# A nanobody against an IS30 family transposase

The target is an IS30 family transposase, or possibly one domain of it, from an unclassified Cryobacterium. Its binding site is mostly helical, with contributions from strand and loop residues.

Target sequence: MKDRPAEADDRQTPGHWAGDMIVGRYSASHIVTLVERHSRLLIAIPLPLGAKSERVIAALIDVFNKLPEPLRRTSTWDRGTEMVRHADFTAATGVPVFFCEAYSPWQRGTNENTNGLLRQYLPKSTDLNLTSATRLEEIVTELNDRPRRALKWQTPHEVYNAAVLASTA

Starting nanobody: QVKLEESGGGLVQAGGSLRLSCAASGRTSSIDETGWFRQTPGKERELVAAINRRGDRTHYADSVKGRFTISRDNAKSTVYLQMNSLKPEDTAVYYCAAVERPLGILYWGPGTQVTVSS

The two are predicted to dock like this:
């Protein structure tokens, strides 16, 4: 955590992602969440074949290698369990991974807010493997198109797209 | 998956007008924002104008405000740039760019030349 660029903490610089996982009924189904800290854009990645670290890392590599290069600066996780193979992720993407320090809840605030919104649609009793890909996409799109007070009533999509266009040279 | 093609460029006298078109094909439903860039030799690309999917939010560079208007026709998957009161300084290759949701993948057209003679 001490080596993470200070810009990742200020929410002013695009390209700094916060990662986490939500779990379903009996901890038997999983979705990986990524939140871009500047725009609050949510990406949700279902893991229907399980959440073994190899599958988590492969899914993250696929997503990050599709991101525009200026938008893939860092990835921060509050727990290391889903990211035990983080060196493989960094080798494949060039994206450094940072972990929140133990007992530092202020470092986790972005994912807790967004995961809370996501839980309104997907309660903890839900079998996440029964949520269709189409339904998950609808939920994520609704959250990303929701105007946010903290974004001066812009949506996460609008703020993210502006950053993509502004970082193009 | 997304292909962009510009048209409408050409030679025009200062003070004249041109309308550029950017036609999209392929997975056009995934396009979230479309922008026009321009570039002169030896300079970096400049974002000129952008419009969101619904057409209700636009952005313009200060250098073109009041002279250029961006618009869209979703039935034709086409974005337009109406360029009025053209100046020799507007001479450039104009590129259409589209931002694909959710990841922000950027697609480019091949460009169209606009030349404004004095």
């Amino acid at each position: 955590m001490k080596d993470r660029p200070a810009e990742a903490d200020d929410r002013q610089t695009p390209g700094h992602w916060a990662g986490d996982m939500i779990v379903g009924r009996y901890s038997a189904s999983h979705i990986v969440t990524l939140v871009e800290r500047h725009s609050r854009l949510l990406i949700a990645i279902p893991l229907p074949l399980g959440a073994k670290s190899e599958r988590v890392i492969a899914a993250l590599i696929d997503v990050f290698n599709k991101l525009p290069e200026p938008l893939r600066r860092t990835s921060t996780w509050d727990r290391g369990t889903e990211m035990v193979r983080h060196a493989d992720f960094t080798a494949a993407t060039g994206v450094p991974v940072f972990f929140c320090e133990a007992y530092s809840p202020w470092q986790r605030g972005t994912n807790e807010n967004t995961n809370g919104l996501l839980r309104q649609y997907l309660p903890k009793s839900t079998d996440l493997n029964l949520t269709s890909a189409t339904r998950l996409e609808e939920i994520v799109t609704e959250l990303n198109d929701r105007p946010r007070r903290a974004l001066k009533w812009q949506t996460p999509h609008e703020v993210y797209n502006a950053a993509v266009l502004a970082s193009t040279a | 998956q997304v292909k962009l093609e510009e048209s409408g460029g050409g030679l025009v006298q200062a003070g004249g007008s041109l309308r550029l078109s950017c036609a999209a094909s392929g997975r056009t439903s995934s396009i979230d924002e479309t922008g026009w860039f321009r570039q002169t030799p030896g300079k970096e690309r400049e974002l000129v104008a952008a419009i969101n999917r619904r057409g209700d939010r636009t952005h313009y560079a200060d250098s073109v405000k009041g002279r250029f208007t961006i618009s869209r026709d979703n039935a034709k998957s086409t974005v337009y740039l109406q360029m009025n009161s053209l100046k020799p300084e507007d001479t450039a290759v104009y590129y259409c760019a589209a931002v694909e949701r959710p990841l922000g993948i950027l697609y480019w057209g091949p460009g169209t030349q606009v030349t404004v003679s004095s």

All structures and outcomes here are computed predictions, untested by experiment. Numbering is sequential along each chain rather than by an antibody scheme. Each candidate adds a mutation to the working design, the best nanobody so far.

## CDR3 and CDR1

The nanobody's Ile105 grazes target Lys66 and Pro68. Does threonine in place of Ile105 weaken or strengthen binding?

It strengthens predicted binding and joins the working design. Threonine grazes the same residues, so the contacts do not explain the gain. A smaller, polar side chain may suit this peripheral position.

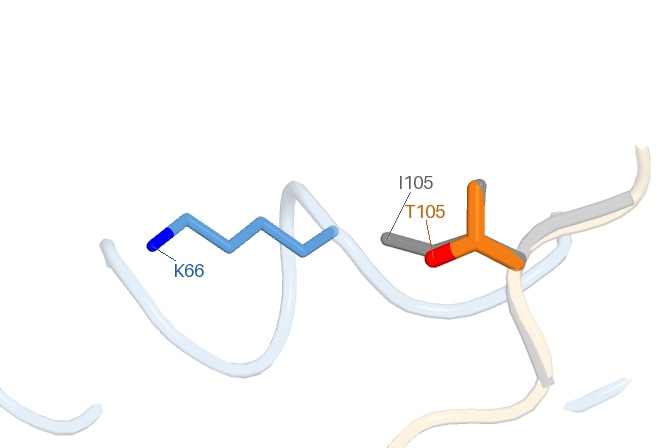
Threonine (orange) in place of Ile105 (gray), with target Lys66 (blue). The close-ups each come from a single predicted structure, whose polar contacts are dashed; a bond that most other predictions lack is treated as absent in the text.

The nanobody's Leu103 rests against target Ile43, Lys66 and Leu67 and makes a backbone hydrogen bond to Tyr160. Is it correct that glutamate in place of Leu103 outperforms the working design?

No, it is predicted to underperform, and leucine stays. Glutamate loses Ile43 but keeps the other contacts. Elsewhere, Thr105 gains a hydrogen bond to the target's Lys66 backbone and Leu106 meets target Val164, but these probably cannot offset a charge in a hydrophobic patch.

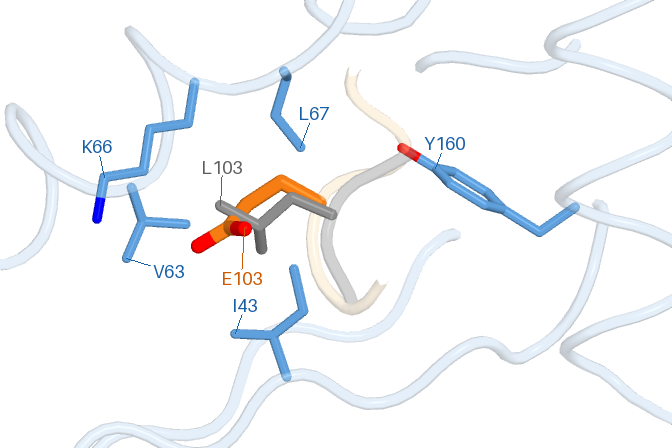
Glutamate in place of Leu103, with target Ile43, Lys66, Leu67 and Tyr160.

In CDR1, Asp32 lies against target Asn161 and hydrogen-bonds to it. Is asparagine in place of Asp32 beneficial, detrimental or neutral?

It is strongly detrimental in the prediction, so aspartate remains. No reliable binding arrangement emerges. Because the side chains are similar in shape, the negative charge or hydrogen-bond acceptor pattern may be what matters.

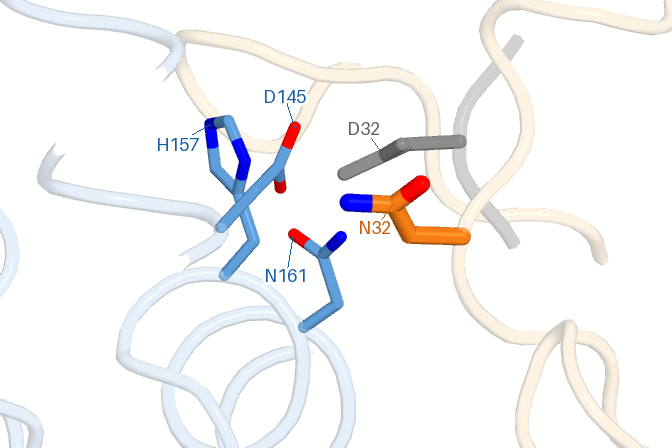
Asparagine in place of Asp32, with target Asp145, His157 and Asn161.

Pro102 in CDR3 brushes target Leu41. How does isoleucine in place of Pro102 compare with the working design in affinity?

Its predicted affinity falls far short, and proline is kept. The candidate cannot be placed on the target with confidence. Proline makes so little contact that its value may lie in restricting the loop's shape.

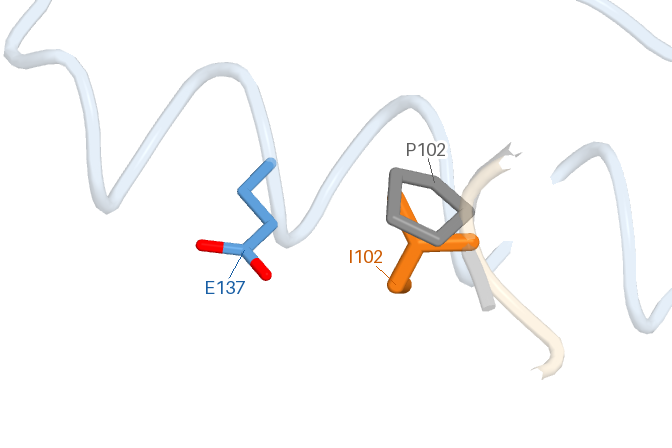
Isoleucine in place of Pro102, with target Glu137.

## CDR2 beside target Glu158

The nanobody's Arg57 leans on target Glu158 and forms a salt bridge with it. Does glutamate in place of Arg57 weaken or strengthen binding?

It weakens modelled binding and is dropped. Glutamate finds no lasting target contact, although Leu106 now reaches target Val164. Repulsion from Glu158 is a likely cause.

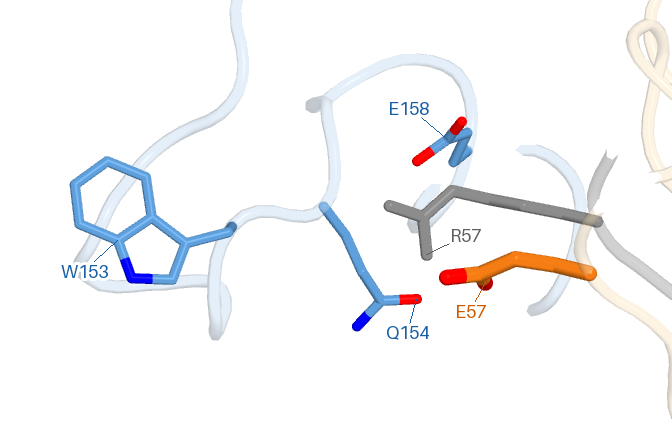
Glutamate in place of Arg57, with target Trp153, Gln154 and Glu158.

Phenylalanine in place of Arg57 gives the same salt-bridging position an aromatic ring. Is it correct that this candidate outperforms the working design?

No, it is predicted to underperform by a wide margin, so arginine stays. The complex is too uncertain to read contacts from, but a rigid, uncharged ring plausibly suits this acidic neighborhood poorly.

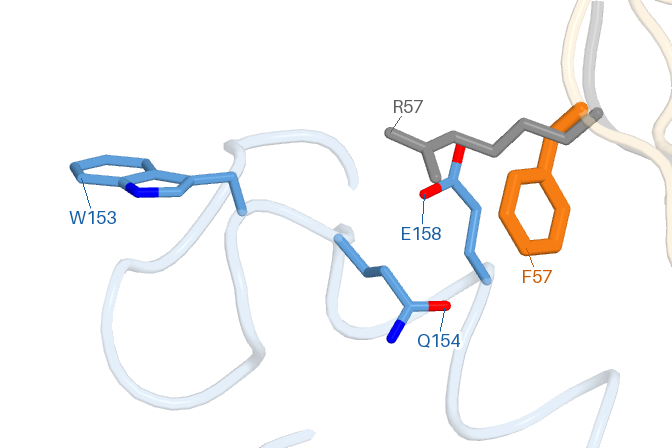
Phenylalanine in place of Arg57, with target Trp153, Gln154 and Glu158.

## CDR3 and the target's C-terminal helix

The nanobody's Gly104 lightly touches target Pro68, Tyr160 and Val164. Is phenylalanine in place of Gly104 beneficial, detrimental or neutral?

Its computed effect is severely detrimental, and glycine remains. No dependable pose is found. There may be too little room for a ring, or the loop may need backbone angles that favor glycine.

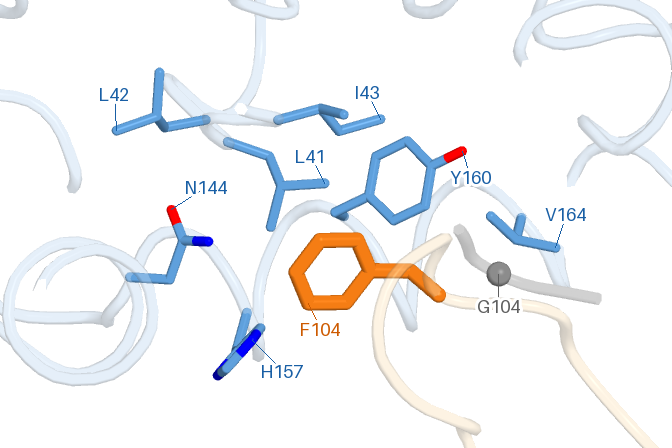
Phenylalanine in place of Gly104, with target Leu41, Ile43, His157, Tyr160 and Val164.

The nanobody's Leu103 still contacts target Ile43, Lys66, Leu67 and Tyr160. How does aspartate in place of Leu103 compare in affinity?

It is predicted to fall far below the working design and is discarded. Its placement is uncertain. Like glutamate, aspartate brings charge to a hydrophobic patch, and its shorter chain probably offers even less packing.

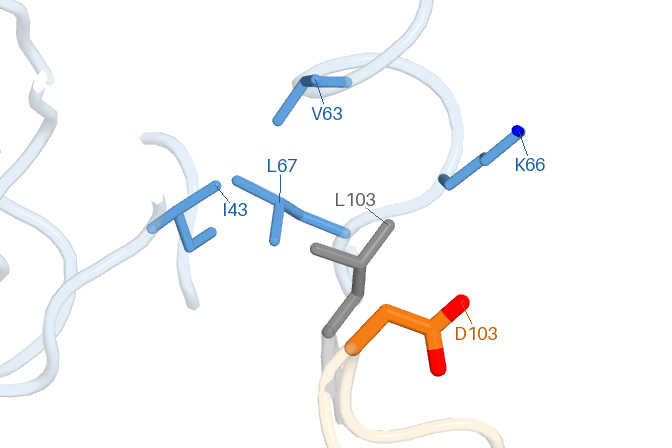
Aspartate in place of Leu103, with target Ile43, Val63, Lys66 and Leu67.

Serine in place of Gly104 adds a small polar side chain where the nanobody skims target Pro68, Tyr160 and Val164. Does it weaken or strengthen binding?

It weakens predicted binding, so glycine stays. Serine presses on target Tyr160, both it and Glu33 hydrogen-bond to target Asn161, and Asn52 meets target Glu158. However, the nanobody's Asp32, Val99 and Leu103 lose their packing against Asn161, Val164 and Leu67, respectively. Even a small side chain seems to shift the fit.

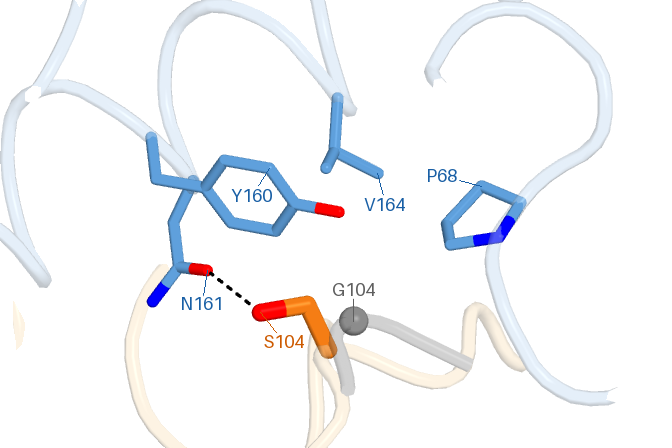
Serine in place of Gly104, with target Pro68, Tyr160, Asn161 and Val164.

The nanobody's Val99 nestles against target Asn161, Val164 and Leu165. Is it correct that leucine in place of Val99 outperforms the working design?

No, it underperforms in the prediction, and valine is retained. Leucine keeps the same partners. Thr105 gains a hydrogen bond to the target's Lys66 backbone and Leu106 meets target Val164, but Asp32 stops packing against target Asn161. The extra bulk may nudge neighboring residues out of position.

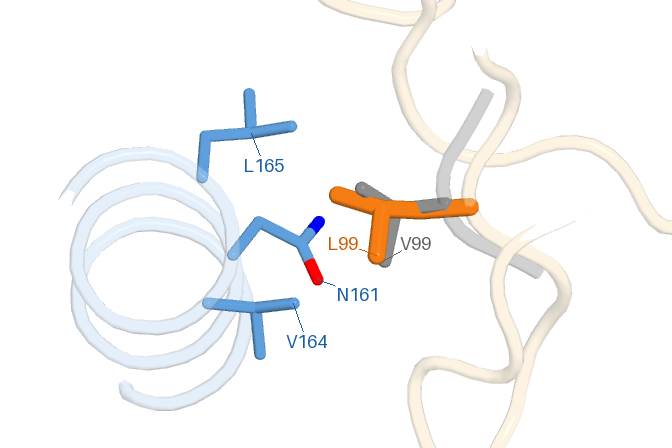
Leucine in place of Val99, with target Asn161, Val164 and Leu165.

The nanobody's Arg101 forms a salt bridge with target Asp145, and both touches and hydrogen-bonds to His157. Is lysine in place of Arg101 beneficial, detrimental or neutral?

It is predicted to be highly detrimental, so arginine remains. No convincing complex forms in the model. Charge alone appears insufficient, perhaps because arginine's broad guanidinium group engages both partners in a way lysine's amine cannot.

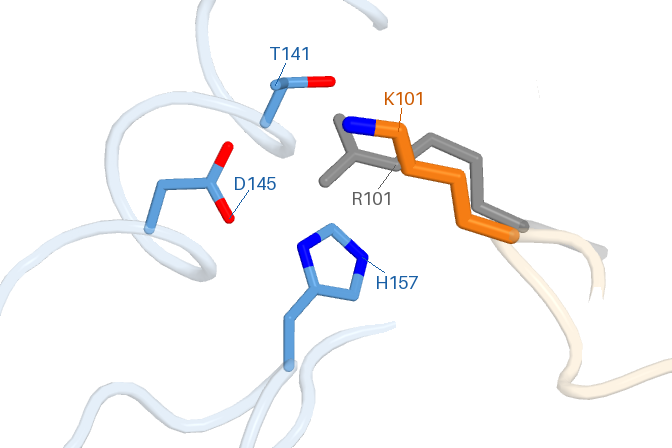
Lysine in place of Arg101, with target Thr141, Asp145 and His157.

## Across the CDR loops

Thr34 in CDR1 has no consistent target contact. How does valine in place of Thr34 compare with the working design in affinity?

Its predicted affinity is higher, and valine is carried forward alongside Thr105. It only grazes target Leu165. Exchanging a hydroxyl for a methyl may improve packing within the nanobody, but the contacts leave the cause open.

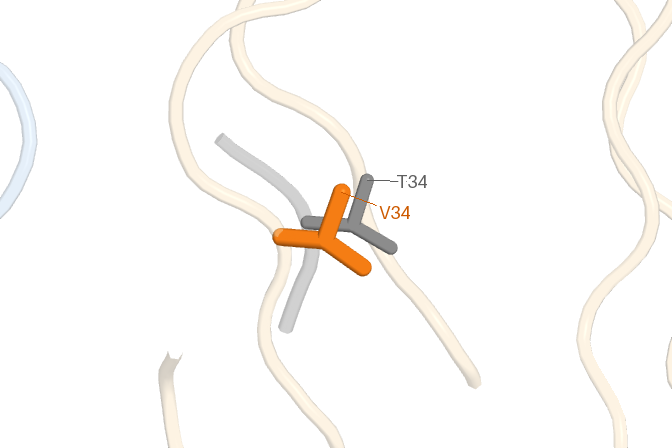
Valine in place of Thr34, with no target residue near enough to draw.

The nanobody's Pro102 still just reaches target Leu41. Does threonine in place of Pro102 weaken or strengthen binding?

It weakens computed binding and is set aside. The light touch on Leu41 persists and Glu33 gains target Ala162, but Phe37 loses target Ala169 and Asn52 loses a hydrogen bond to target Glu158. As with isoleucine, a change in loop shape could be responsible.

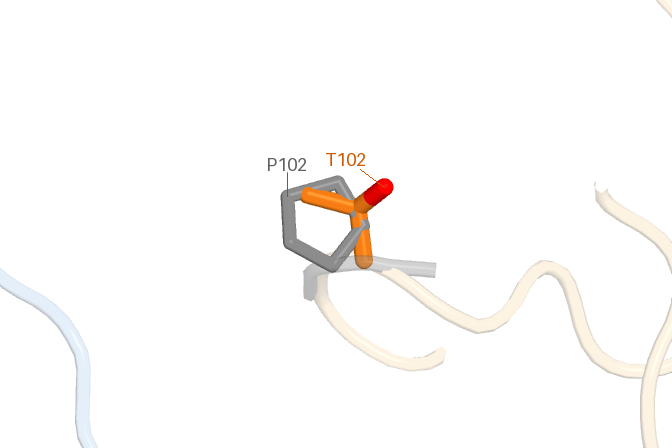
Threonine in place of Pro102, with no target residue near enough to draw.

In CDR1, Glu33 lies against target Asn161 and Leu165. Is it correct that asparagine in place of Glu33 outperforms the working design?

Yes, it is predicted to bind better, and it enters the working design. Asparagine keeps Asn161 and gives up Leu165, which the nanobody's framework residue Leu47 now contacts. A shorter, neutral side chain may let the leucines meet.

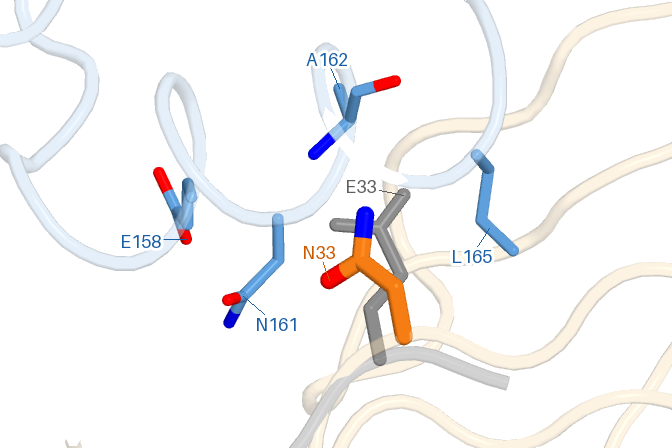
Asparagine in place of Glu33, with target Glu158, Asn161, Ala162 and Leu165.

In this working design, Arg57 rests against target Gln154. Is lysine in place of Arg57 beneficial, detrimental or neutral?

Its predicted effect is about neutral, so arginine stays. Lysine forms a salt bridge with target Glu158, the nanobody's Asp56 no longer sits near that like charge, and Thr105 hydrogen-bonds to the target's Lys66 backbone. With the glutamate and phenylalanine results, this suggests that positive charge matters more here than a particular contact.

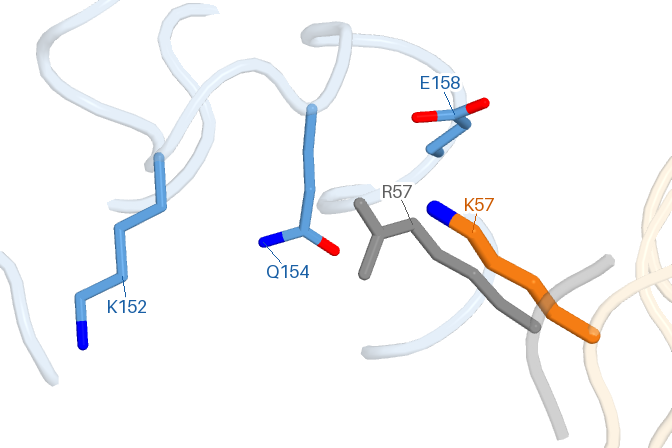
Lysine in place of Arg57, with target Lys152, Gln154 and Glu158.

## The whole interface

The best design carries threonine in place of Ile105, valine in place of Thr34 and asparagine in place of Glu33. It is predicted to bind far better than the starting nanobody, with a confidently modelled interface.

Final nanobody: QVKLEESGGGLVQAGGSLRLSCAASGRTSSIDNVGWFRQTPGKERELVAAINRRGDRTHYADSVKGRFTISRDNAKSTVYLQMNSLKPEDTAVYYCAAVERPLGTLYWGPGTQVTVSS

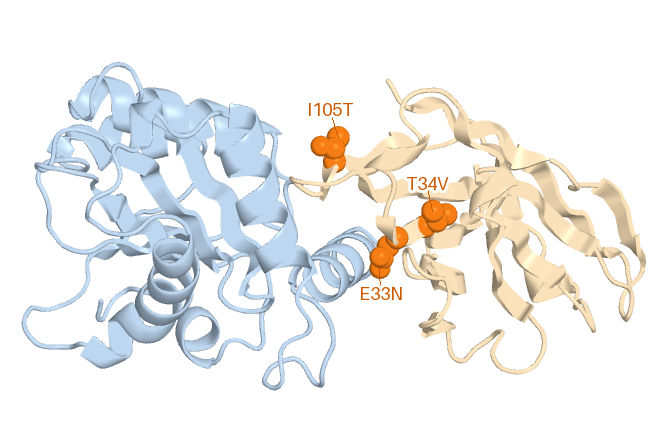
The final complex, with the target pale blue, the nanobody pale orange and the mutated side chains as orange spheres.

The predictions favor hydrophobic cover for the target's surface from Val164 to Ala169, supplied by the nanobody's Phe37, Leu47, Val99, Leu106 and Trp108, and for target Ile43 and Leu67, supplied by Leu103. They also favor specific polar partners: Arg101 for target Asp145 and His157, and Asp32 for target Asn161.

Around these contacts, the preferred nanobody has a positive side chain at 57, neutral polar ones at 33 and 105, valine at 34, and Pro102 and Gly104 intact. The predictions argue against acids at 57 or 103, an aromatic ring at 57, and extra bulk at 99 or 104, and they penalize even conservative mutations at 32 and 101.